# Minibinder substitutions against a CopG family transcriptional regulator

The target is a CopG family transcriptional regulator from the TACK group.

Target sequence: MKRRFGISIPEDLLDKLDSLSRELMVNRSSLIREMIEESIEDRSHLLTPHECTGILLVVSRGSEDAGRVLEKYCKCIISRSHHHSEDCCVDINFVRAKSEEILKLERELRRIKGVSERYIPLSCIK

Starting binder: GIFEVEIEGENGDSNSKKKDKKDKKKLIKKAIKALIKIIKQFLKYILKKKKDDPESKKKMKKDIKKFIKKIIKAIKFIIKKLLS

Predicted complex (target, then binder):
């Protein structure tokens, strides 16, 4: 069952979307649907409780607090690669935990000023 | 460094910004290498589990395509946040 809805987007963004539609030879609705599906899949750990394996990316500027949060959740982290240059740090974390714990970890990281994080679930690959 | 003196006169103060951008590109390359290493470990683990089921090998190729898309999303995020 399909339902309709509308959205308002900037004209230059719409022009780019139309250009992609022409280049890929896919109608605009199908292209948008595919983008929505991918975005929801990337956030599947927010939908239902489950055991999840994935990659947690953390980029920090001017703060060591992200490292302290990651250490607090060390039971969730199978491996961590930390890379630092001047005041920019990148952490690449291989994570395995219940989805609720990953959500808590993401929330704590998001509270830190200068920190960007993204979780990419790999469980769907099985 | 001593080679930064060579580009005097043309760029003005932009030499410091070029170095920062070069350092961030190095950081991005290191992060991408670490990401690929972790993903290779995950793929090896998945392949070991599915070796006992030959029907799942065809399904694996389909899943690898999705996995590559996720790797690209990870790289784009790193680039966007380090260079923005």

All structures and binding effects here are computed, and only experiments could confirm them.

## K70R/I78P

Each design modifies the template, the best binder so far, initially the starting sequence. In binder helix 2, K70 forms a salt bridge with target D42, rests against I120 and P121, and hydrogen-bonds to the P121 backbone. Binder I78 grazes target L57 and I92.

The pair is computed to be strongly unfavorable, and no reliable complex emerges. Proline lacks the backbone NH that a helix needs, making it the likelier cause, though the arginine may contribute.

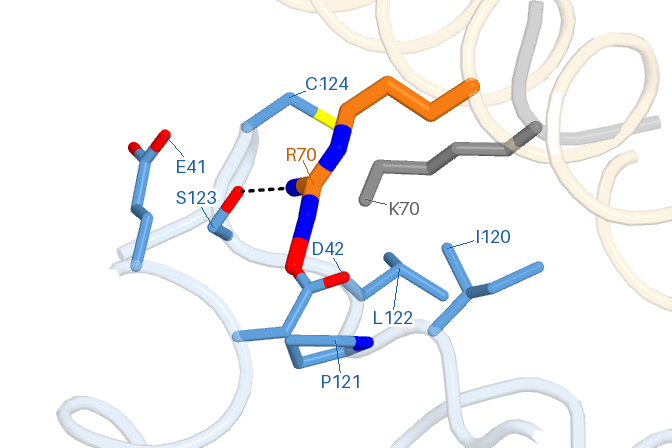
K70R near target D42, I120 and P121, with the old side chain gray, the new one orange and target residues blue. These views use one predicted model apiece and draw its polar contacts as dashes; the description keeps to bonds found in a majority of the models.

## A74E/S84N

Binder A74, in helix 2, lightly brushes target L57 and I120, while the terminal S84 just reaches target R61.

This design is computed to be highly unfavorable. Its placement on the target is uncertain, so contacts offer no explanation. Pushing a charged glutamate toward hydrophobic side chains is a plausible cost.

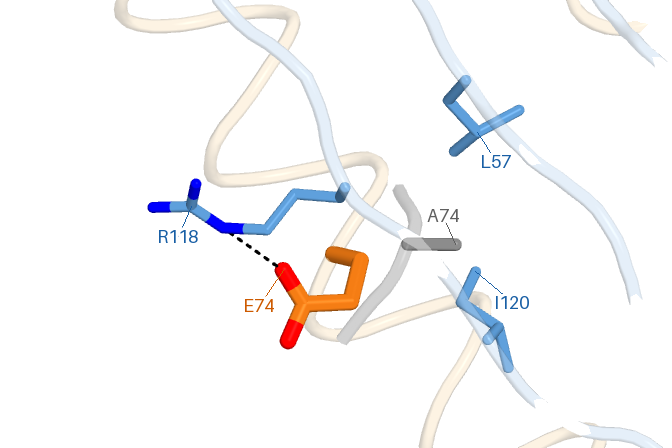
A74E with target L57, R118 and I120.

## F77W

Binder F77, in helix 2, lies against target strand residues L57, S116, E117 and R118.

The substitution is computed to be favorable and enters the template. W77 keeps those partners and adds V59, while binder I78 settles against target L57. A few contacts lapse elsewhere, but the larger ring probably covers this patch more fully.

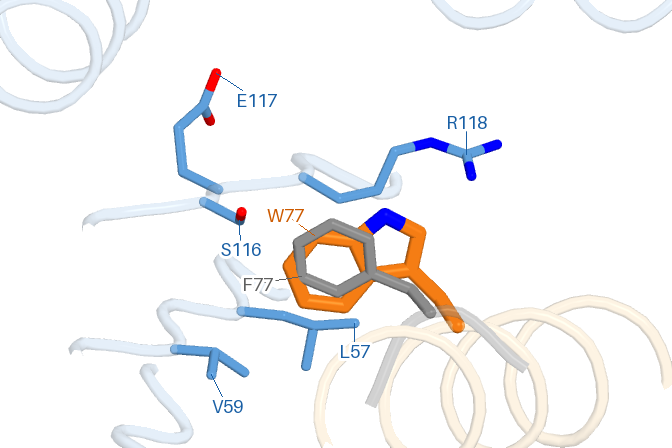
F77W with target L57, V59 and S116 to R118.

## F42D/D63F

Binder F42, in helix 1, contacts target L122 and I125. Binder D63, in helix 2, also meets I125.

Together the substitutions are computed to be unfavorable. The new aspartate lies against target F94, F63 only skims L122, and binder L82 loses its backbone hydrogen bond to target R61. A charge likely suits this greasy pocket poorly, although either change could be responsible.

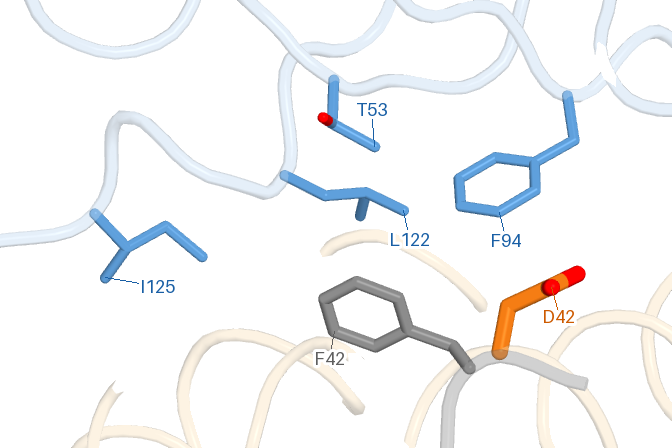
F42D with target T53, F94, L122 and I125.

## V5T/Q41R

Neither binder V5, in a loop, nor Q41, in helix 1, has a persistent partner on the target.

The result is computed to be favorable, and both substitutions carry forward. T5 stays clear of the interface, whereas R41 reaches target F94. Arginine's long chain and flat charged end can lie well against an aromatic ring, which suggests a reason without isolating it.

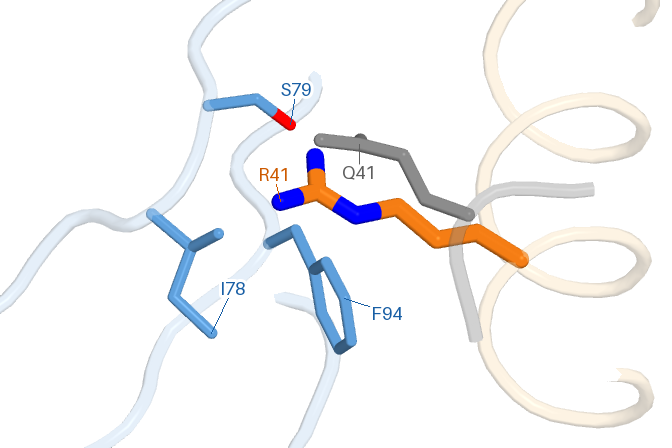
Q41R with target I78, S79 and F94.

## K73H/K81Y

In binder helix 2, K73 pairs with target D42 and lies alongside the similarly charged R118. Binder K81 contacts target V59 and S116, with its backbone hydrogen-bonded to R61.

This combination is computed to be markedly unfavorable. H73 has no salt bridge and only glances off target E38 and R118. Y81 keeps R61 and S116 but loses V59. Rings may fit these sites less well than flexible lysines.

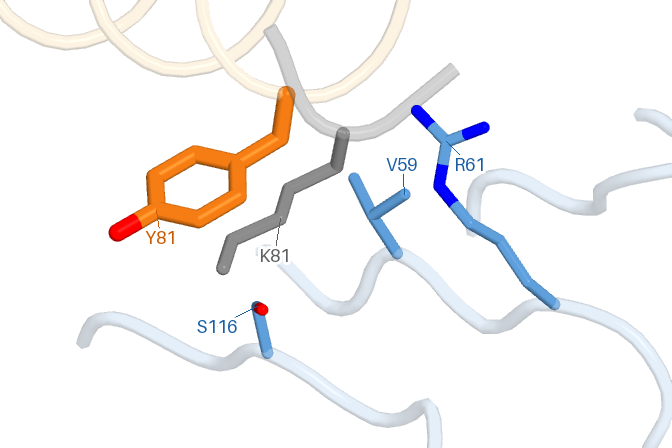
K81Y with target V59, R61 and S116.

## I38V/K70W

Binder I38, in helix 1, contacts target I55 and F94. Binder K70 bridges to target E41 and D42, touches I120 and hydrogen-bonds to the P121 backbone.

The outcome is computed to be strongly unfavorable. V38 retains both partners, while W70 lies against target I120 and L122 without the salt bridges or hydrogen bond. The lost polar contacts and added bulk may both matter, as may valine's smaller size.

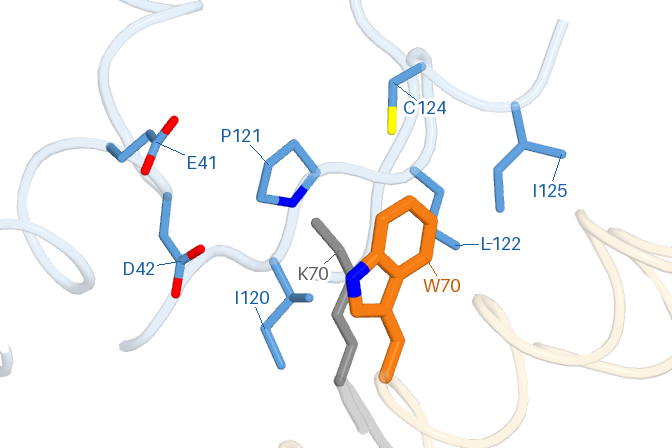
K70W with target E41, D42, I120, P121 and L122.

## F67I

Binder F67, in helix 2, leans on target L122.

Isoleucine here is computed to be favorable and joins the template. I67 meets target I125 instead, binder L82 regains target V59, and binder D20 is no longer close to the like-charged target E86. The smaller hydrophobic side chain may let the whole binder seat more comfortably.

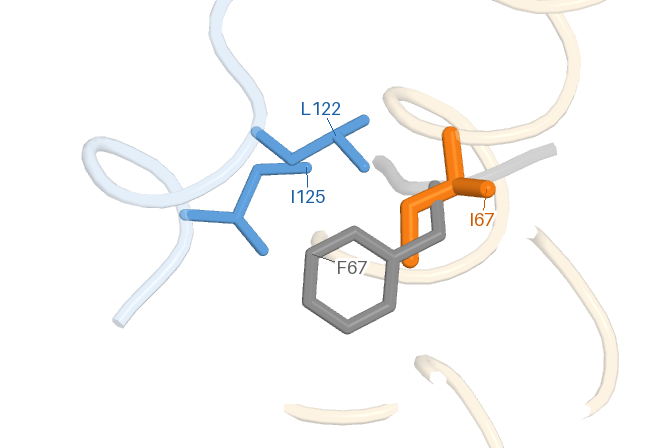
F67I with target L122 and I125.

## A34R

Binder A34, in helix 1, sits against target I92.

The change is computed to be very unfavorable. Yet R34 keeps I92 and adds hydrogen bonds to target S79 and S81, so the contacts alone do not explain the loss. Crowding, or the cost of stripping water from a charge, may outweigh the new bonds.

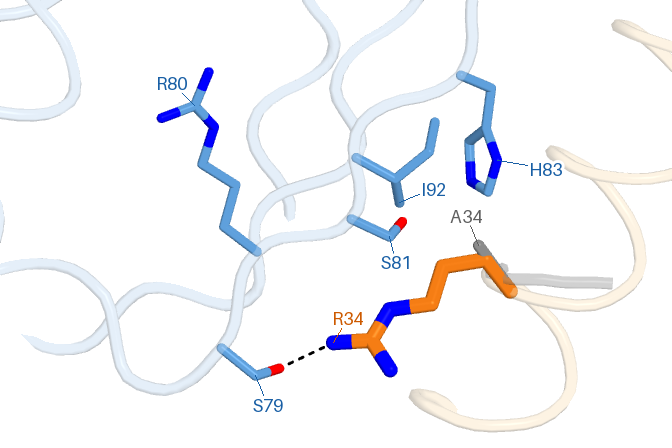
A34R with target S79, S81 and I92.

## F3E/N11K

Binder loop residues F3 and N11 make no lasting contact with the target.

Their replacement is computed to be about neutral, so the template stands. E3 and K11 also stay off the interface, which likely explains the indifference. Elsewhere, binder I38 gains target I92 and binder I67 loses target I125.

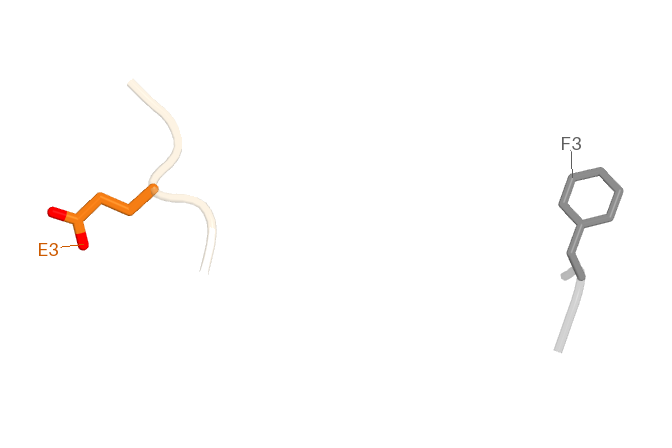
F3E, with the old binder superimposed on the new pose and no target residue near enough to draw.

## K73A/L82S

In the current template, binder K73 lies along target R118. Binder L82, at the end of helix 2, nestles against target V59 and V90.

These substitutions are computed to be strongly unfavorable. A73 scarcely reaches R118, and S82 has only a backbone hydrogen bond to target R61. Binder F42 also loses target T53 and F94. Shortening both side chains probably uncovers too much nonpolar surface.

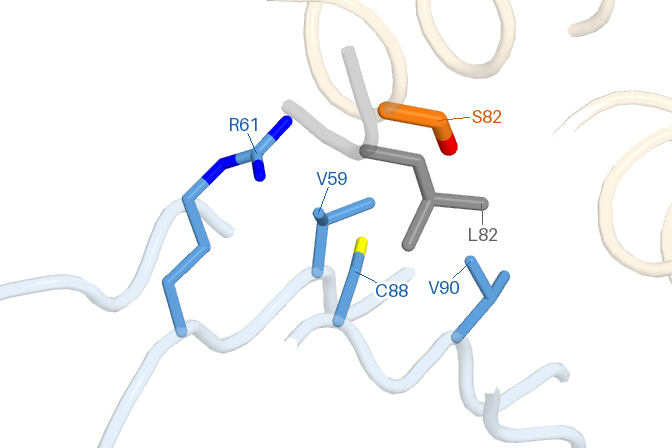
L82S with target V59, R61, C88 and V90.

## D63E/L82F

Binder D63 touches target I125, and binder L82 contacts target V59 and V90.

The pair is computed to be unfavorable. E63 leaves the interface, and binder K66 loses I125 too. F82 keeps both partners and adds target C88. The loosening around I125 could be the cost, or the ring may fit less neatly than leucine.

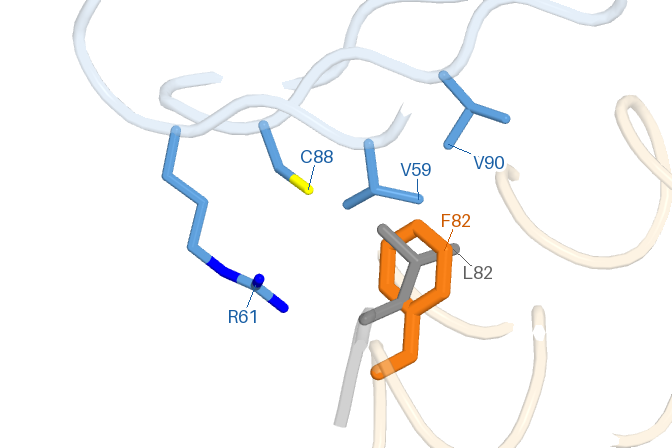
L82F with target V59, R61, C88 and V90.

## K69R

Binder K69, in helix 2, holds no consistent target contact in the template.

The swap is computed to be essentially neutral and is not kept. R69 finds no partner either, and preserving the charge probably leaves little changed.

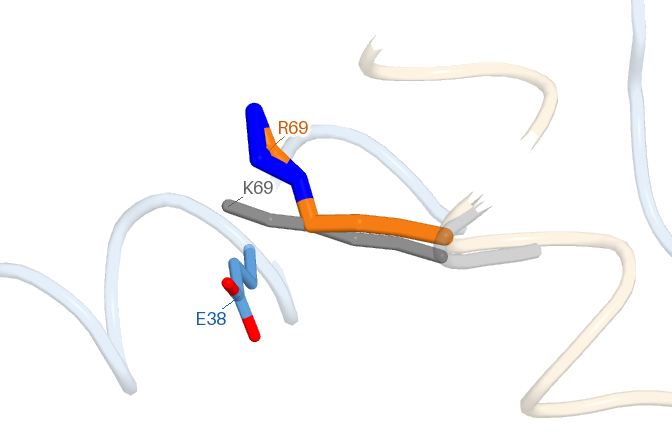
K69R with target E38.

## K65R

Binder K65, also in helix 2, lies away from the target.

Arginine is computed to make little difference, and the template is unchanged. R65 remains off the interface, where either basic residue presumably serves.

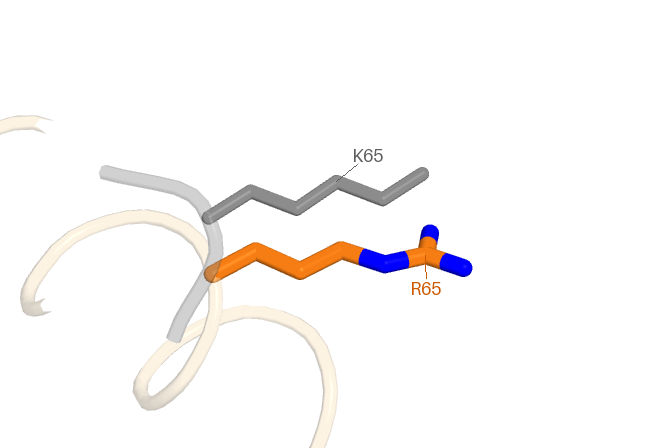
K65R, with no target residue close enough to show.

## I7V

Binder I7 is a loop residue with no regular target partner.

Valine is computed to be roughly neutral and is not adopted. V7 also has no partner, so one carbon fewer likely matters little, although binder K70 loses touch with target I125.

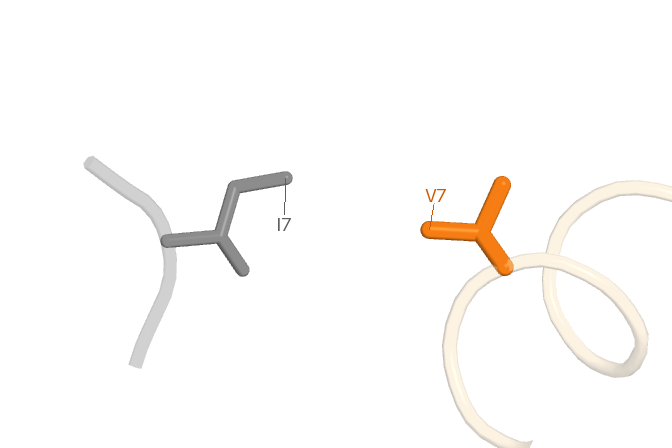
I7V, with the old binder overlaid on the new pose and no target residue within drawing range.

## L35F/I78P

Binder L35, in helix 1, contacts target I55 and I92. Binder I78 rests on target L57.

The design is computed to be severely unfavorable, with no dependable binding arrangement. Both designs containing P78 end this way, pointing to disruption of helix 2. The effect of F35 cannot be separated.

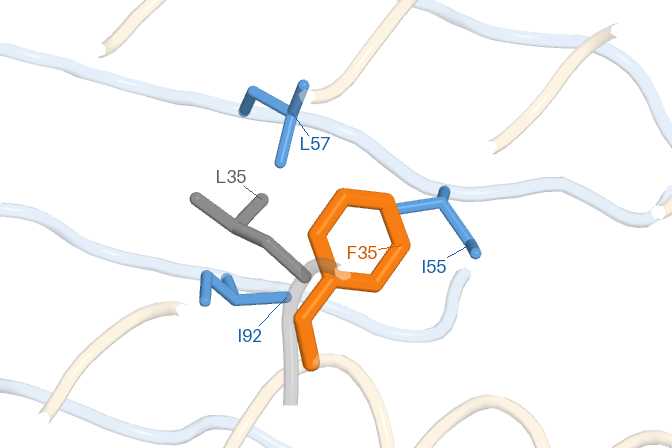
L35F with target I55, L57 and I92.

## K66F

Binder K66, in helix 2, forms a salt bridge with target E41 and touches I125.

The exchange is computed to be about neutral, so lysine stays. F66 gives up the salt bridge and contacts target C124 and I125, while binder K70 trades target P121 and I125 contacts for L122. Nonpolar gains may roughly offset the lost charge pair.

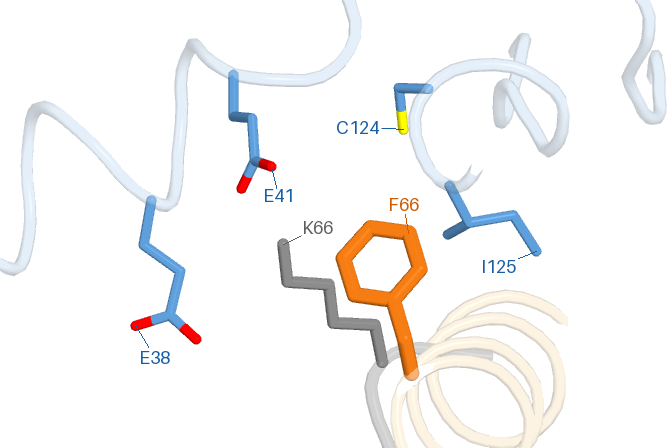
K66F with target E41, C124 and I125.

## I39L/K70Q

Binder I39, in helix 1, only grazes target I55. Binder K70 pairs with target D42, contacts I120, P121 and I125, and hydrogen-bonds to the P121 backbone.

The pair is computed to be favorable and becomes the template. L39 has no stable target contact. Q70 drops the salt bridge but keeps I120, I125 and the hydrogen bond, suggesting that the charge is dispensable. Binder K66, K73 and A74 gain target K126, I120 and L57, respectively, while binder D63 and I67 release I125. Neither substitution can be credited alone.

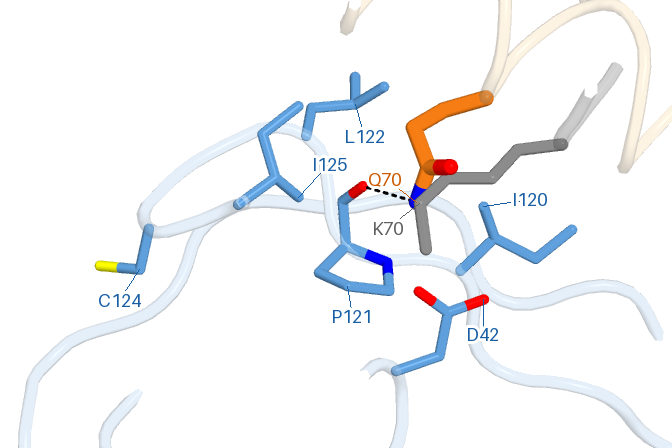
K70Q with target D42, I120, P121 and I125.

## V5T/I39L/Q41R/F67I/K70Q/F77W

The best design overall carries these substitutions. It is computed to be far more favorable than the starting binder, with a confidently predicted interface.

Final binder: GIFETEIEGENGDSNSKKKDKKDKKKLIKKAIKALIKILKRFLKYILKKKKDDPESKKKMKKDIKKIIKQIIKAIKWIIKKLLS

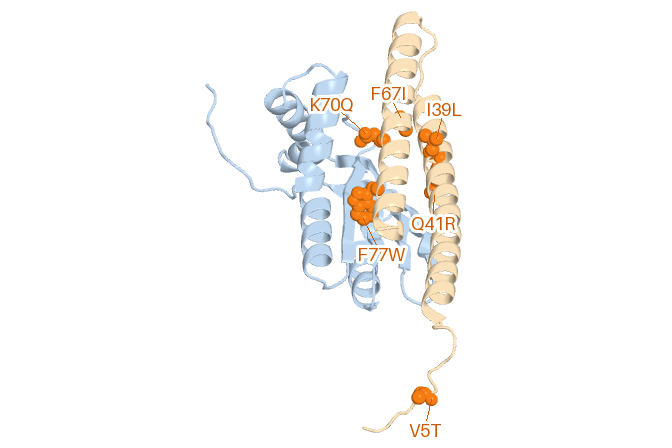
The final complex, with the target pale blue, the binder pale orange and side chains that differ from the start as orange spheres.

## What the target wants from a binder

The predictions favor two intact helices laying nonpolar side chains across the target's strands. In helix 1, binder L27, A31, A34, L35, I38 and F42 cover target H83, V90, I92, I55, F94 and L122. In helix 2, binder A74, W77, I78 and L82 cover target L57, V59, V90, I92 and S116 to R118. Single substitutions give the clearest guidance: tryptophan over phenylalanine at binder position 77, isoleucine over phenylalanine at 67, and alanine over arginine at 34.

Around this core, the models favor long polar side chains. Binder R41 lies against target F94, Q70 hydrogen-bonds to the target P121 backbone, K73 pairs with target D42, and K81 touches target S116. These preferences, like that for leucine at 82, rest on paired substitutions and are less certain.

The predictions argue against proline at binder position 78 and, more tentatively, against acids at 42 or 74 and tryptophan at 70. Substitutions off the interface generally change little, and extra contacts do not by themselves improve predicted binding.